# Editing a nanobody against a Roseovarius DUF6497 family protein

This site posed a mixed chemical problem. Exposed aromatic rings and a methionine, which favor nonpolar cover, lay among charged and polar groups that are costly to bury without a partner. The target was a DUF6497 family protein from Roseovarius, possibly a single domain of it.

Target sequence: MSFLALPSVAEPVTLPSGGQVDLHEILTESGDDAKVTRLRYVTIGYAPDAAGQDSTLRDATFLCQNRALPILSQPTDGQTIIISLADRAAPFGVMDASVAQIFEVFTVRNDTCIWEAF

Starting nanobody: QVQLVESGGGLVQAGGSLRLSCAASGARVSRLITTWFRQAPGKEREFVAAVNPFLDSTTYLPSVKGRFTISRDNAKNTVYLQMSSLKPEDTAVYYCGGNRGGFSENPDEYDYWGQGTQVTVSS

All structures and binding effects here came from computation, not measurement. Each step was compared with the working design, the best so far. Numbering is sequential along each chain rather than by an antibody scheme, and residues belong to the binder unless marked as the target's.

## Step 1: E105->T

The short version for E105->T was better predicted binding, and it was kept. In CDR3, glutamate had rested against target A97, which threonine only grazed. Removing a charge beside a nonpolar residue may have helped.

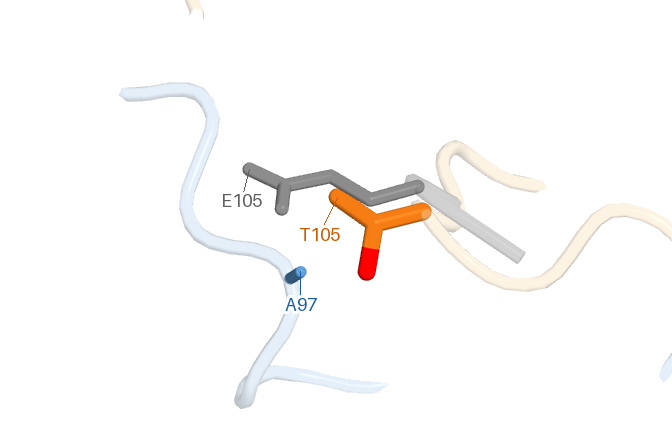
E105->T beside target A97, with the old side chain gray, the new one orange and target residues blue. Each close-up shows one of several predicted models, with close polar atoms joined by dashes; the text counts only contacts that most of the models share.

## Step 2: G102->Y

With G102->Y, the binder was predicted to hold more tightly, and the edit was carried forward. This CDR3 glycine had only brushed target Q101 and I102. Tyrosine lay against target A50 and I102, probably covering open nonpolar surface, and neighboring G101 gained a backbone-to-backbone hydrogen bond with target F103.

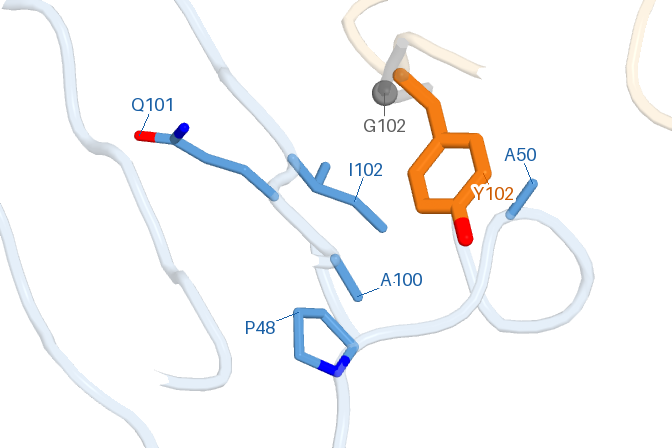
G102->Y with target P48, A50, A100, Q101 and I102.

## Step 3: R31->K

Modelling R31->K suggested essentially unchanged binding, so arginine stayed. In CDR1 it had contacted target V105, E116 and F118. Lysine kept the ring contact and formed a salt bridge with target E116 but left target V105, perhaps an even trade.

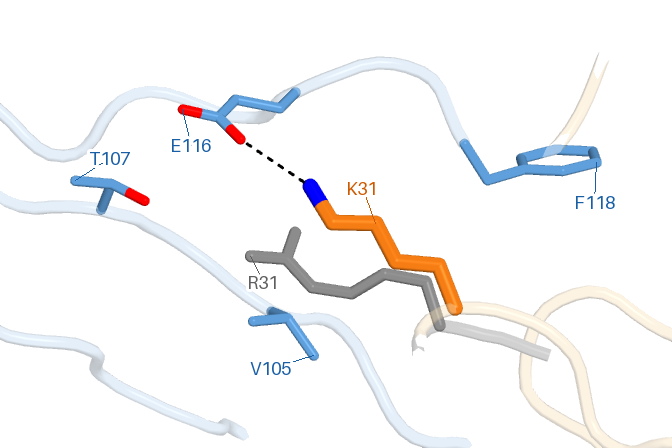
R31->K with target V105, E116 and F118.

## Step 4: A27->K

A27->K seemed to hurt predicted binding and was dropped. The CDR1 alanine had sat against target F118, whereas lysine hydrogen-bonded to the backbone of target A117. L32 also lost target F118, D56 its salt bridge to target R38, and S57 its packing against target G93. The new bond apparently did not repay those losses.

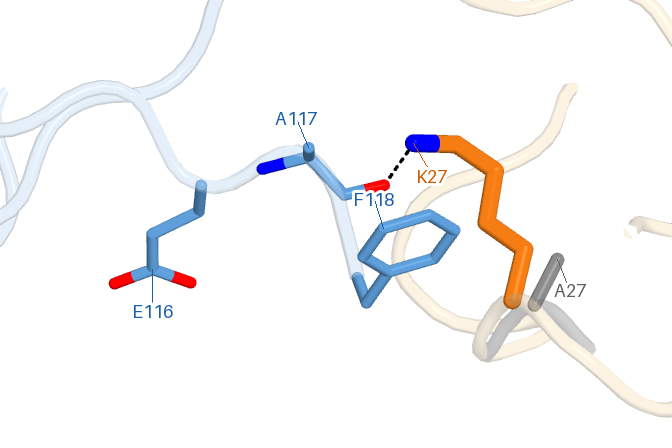
A27->K with target E116, A117 and F118.

## Step 5: T59->I

For T59->I, the prediction came down to no real change, and threonine remained. Both side chains touched target M95 from CDR2. Any benefit of a greasier neighbor for methionine may have been offset as D56 lost its salt bridge to target R38 and S57 its hold on target G93.

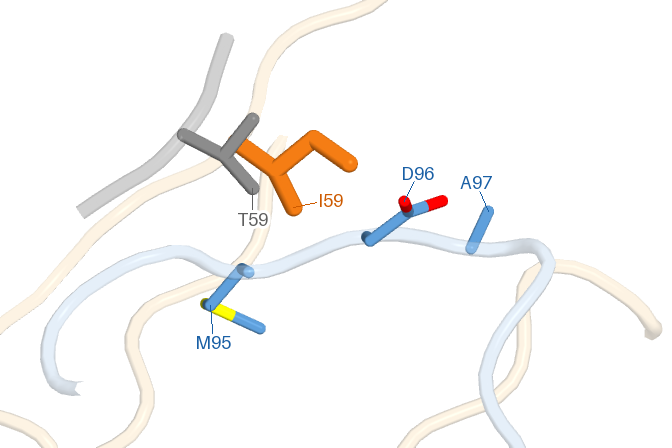
T59->I with target M95, D96 and A97.

## Step 6: L32->A

As for L32->A, the modelled binder held more loosely, so leucine stayed. Alanine still reached target F118 from CDR1 but probably covered less of the ring. R31 also came away from target V105.

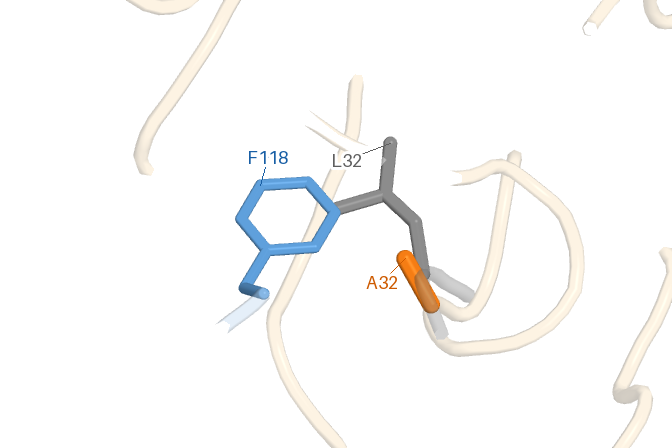
L32->A beside target F118.

## Step 7: F103->V

Modelling F103->V pointed to much poorer binding, and it was discarded. The CDR3 phenylalanine had lain across target M95 and A97. The variant could not be placed reliably, leaving its contacts unknown, but valine plausibly lacked the ring's reach and breadth.

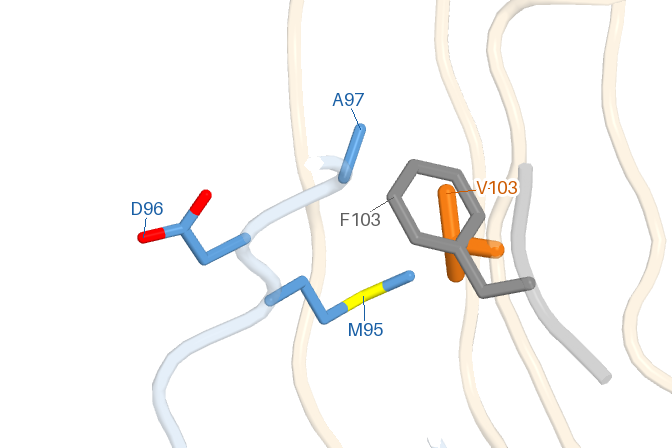
F103->V laid onto the earlier design's pose, with target M95, D96 and A97.

## Step 8: T105->A

T105->A appeared to weaken predicted binding, and threonine was retained. Both residues made only glancing contact with target A97, though D56 lost its salt bridge to target R38. Local contacts did not explain why threonine beat both glutamate and alanine, but losing the charge was evidently not the whole story.

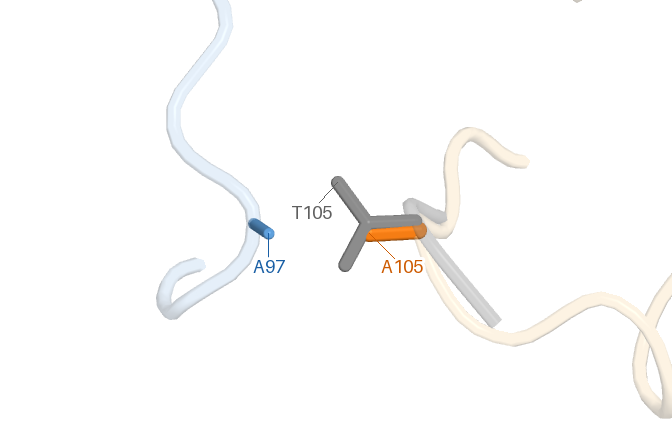
T105->A beside target A97.

## Step 9: S57->F

In short, S57->F gave far worse predicted binding and was left out. The CDR2 serine had fitted against target G93 and M95, hydrogen-bonding to the glycine's backbone. No dependable arrangement emerged with phenylalanine, which cannot make that bond and may have been too bulky.

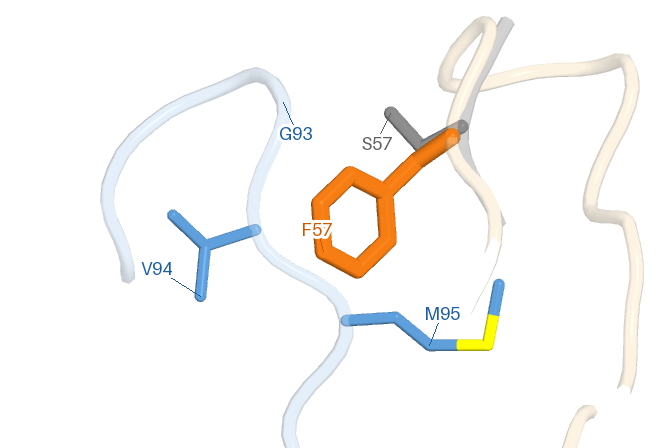
S57->F with target G93, V94 and M95.

## Step 10: Y102->Q

With Y102->Q, the computed grip was much looser, so tyrosine stayed. Glutamine kept target I102 but lost target A50. Together with the glycine comparison, this suggested that a broad ring spanning both residues suited the position.

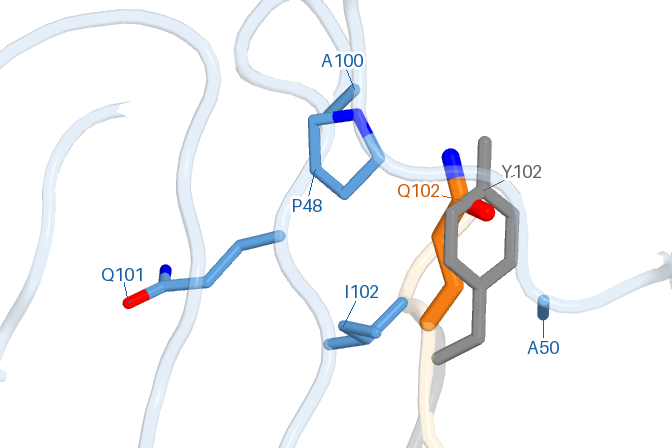
Y102->Q with target P48, A50, A100, Q101 and I102.

## Step 11: A27->I

Modelling A27->I indicated poorer binding, and alanine remained. Isoleucine still touched target F118, but L32, R100 and Y112 all lost that ring. As with lysine, a larger side chain here seemed to disturb its neighbors' packing.

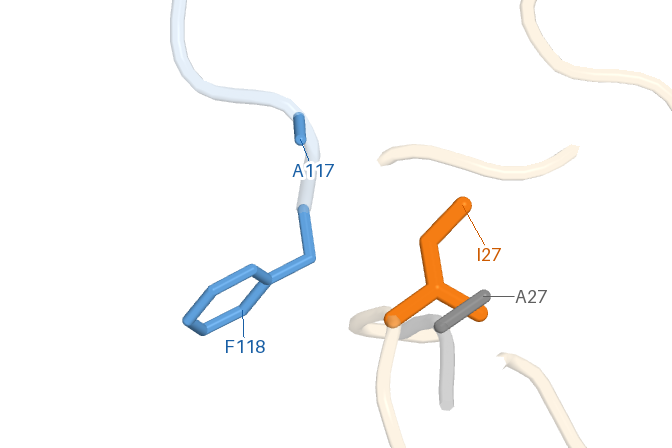
A27->I with target A117 and F118.

## Step 12: R100->I

R100->I seemed to hurt predicted binding badly and was not adopted. The CDR3 arginine had hydrogen-bonded with target Q53, formed a salt bridge with target E104, and lain against target Q53, W115 and F118. Isoleucine kept only the last contact, while L32 lost target F118 and Y102 lost target A50. Arginine's long stem and charged tip probably served both the aromatic and the polar surface.

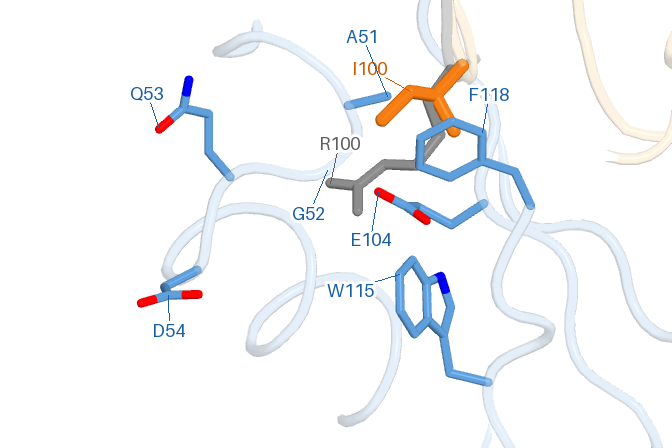
R100->I with target Q53, D54, E104, W115 and F118.

## Step 13: F54->V

The upshot for F54->V was worse predicted binding, so phenylalanine stayed in CDR2. Valine preserved the backbone hydrogen bond to target R38 and contact with target F103 and V105, even adding target I82. However, D56 lost its salt bridge to target R38 and S57 its packing against target G93. The larger ring may have seated the loop better.

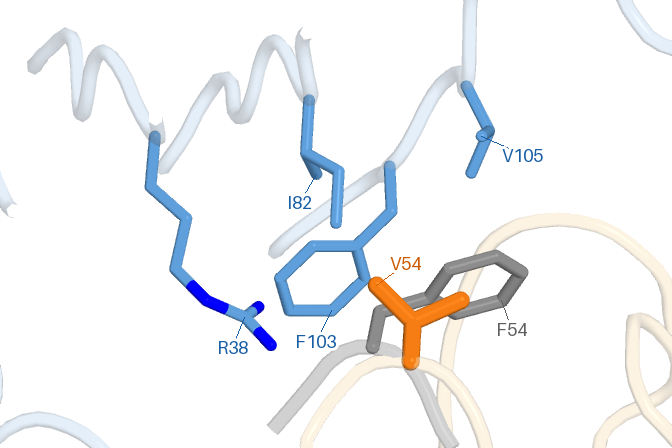
F54->V with target R38, I82, F103 and V105.

## Step 14: L55->E

With L55->E, the binder was predicted to hold far more tightly, and this became the working design. Leucine in CDR2 had nestled against target F92, G93 and F103. Glutamate kept those contacts, adding a salt bridge to target R40 and a hydrogen bond to the backbone of target G93, which probably repaid burying its charge.

Elsewhere, N99 gained a hydrogen bond to target Q53, while D56 lost its salt bridge to target R38 and S57 its hydrogen bond to target G93. Those lost bonds therefore looked dispensable here.

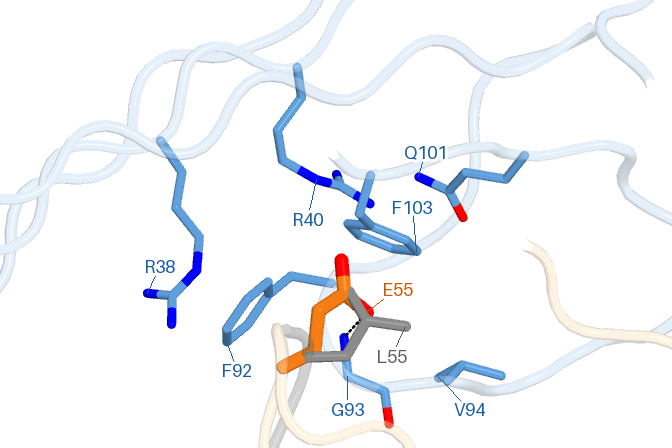
L55->E with target R40, F92, G93 and F103.

## Step 15: T58->N

Modelling T58->N suggested about the same binding, and threonine was left in place. Both small polar residues only skimmed target M95, so this CDR2 position probably contributed little directly.

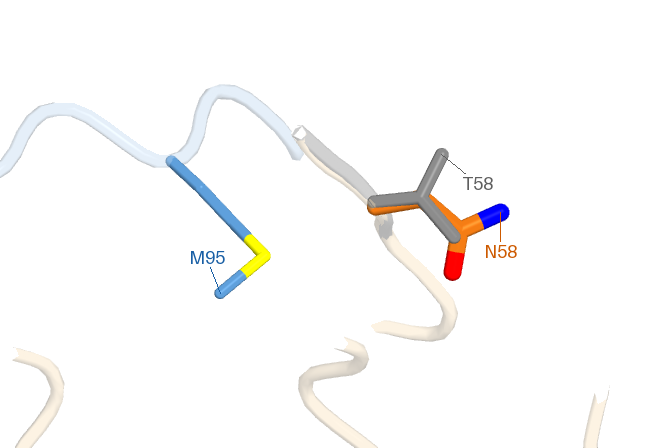
T58->N beside target M95.

## Step 16: Y112->W

Y112->W looked neutral for predicted binding and was not carried forward. Either ring rested against target F118 from CDR3. The larger one brought no evident advantage, and N99 lost its hydrogen bond to target Q53.

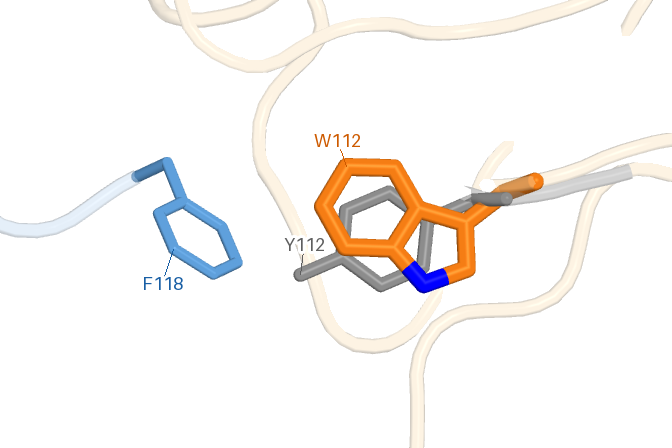
Y112->W beside target F118.

## The resulting design

The best design overall combined E105->T, G102->Y and L55->E. It had a confidently modelled interface and was predicted to bind far better than the starting nanobody.

Final sequence: QVQLVESGGGLVQAGGSLRLSCAASGARVSRLITTWFRQAPGKEREFVAAVNPFEDSTTYLPSVKGRFTISRDNAKNTVYLQMSSLKPEDTAVYYCGGNRGYFSTNPDEYDYWGQGTQVTVSS

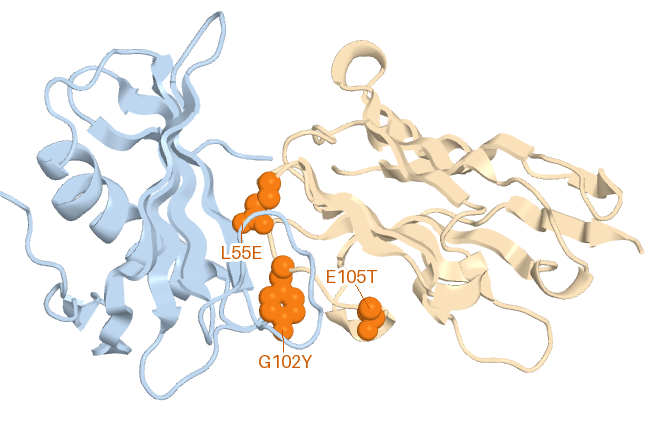
The whole final complex, with the target pale blue, the binder pale orange and side chains that differ from the start as orange spheres.

## What this target wants from a binder

The predictions favored aromatic rings on the nonpolar patches: Y102 across target A50 and I102, F103 over target M95 and A97, and F54 against target F103 and V105. They favored charges that both packed and found partners, with E55 reaching target R40 and R100 reaching target D54 and E104.

Around target F118, a small A27 and a full-sized L32 were preferred. Serine suited position 57, and threonine suited 105 for unclear reasons. Positions 31, 58, 59 and 112 tolerated the one substitution tried at each.

The predictions argued against bulk at 27 or 57, trimming 32, 54, 102 or 103, and replacing R100 with a purely nonpolar side chain. New polar bonds paid off most clearly where the side chain also kept its existing packing.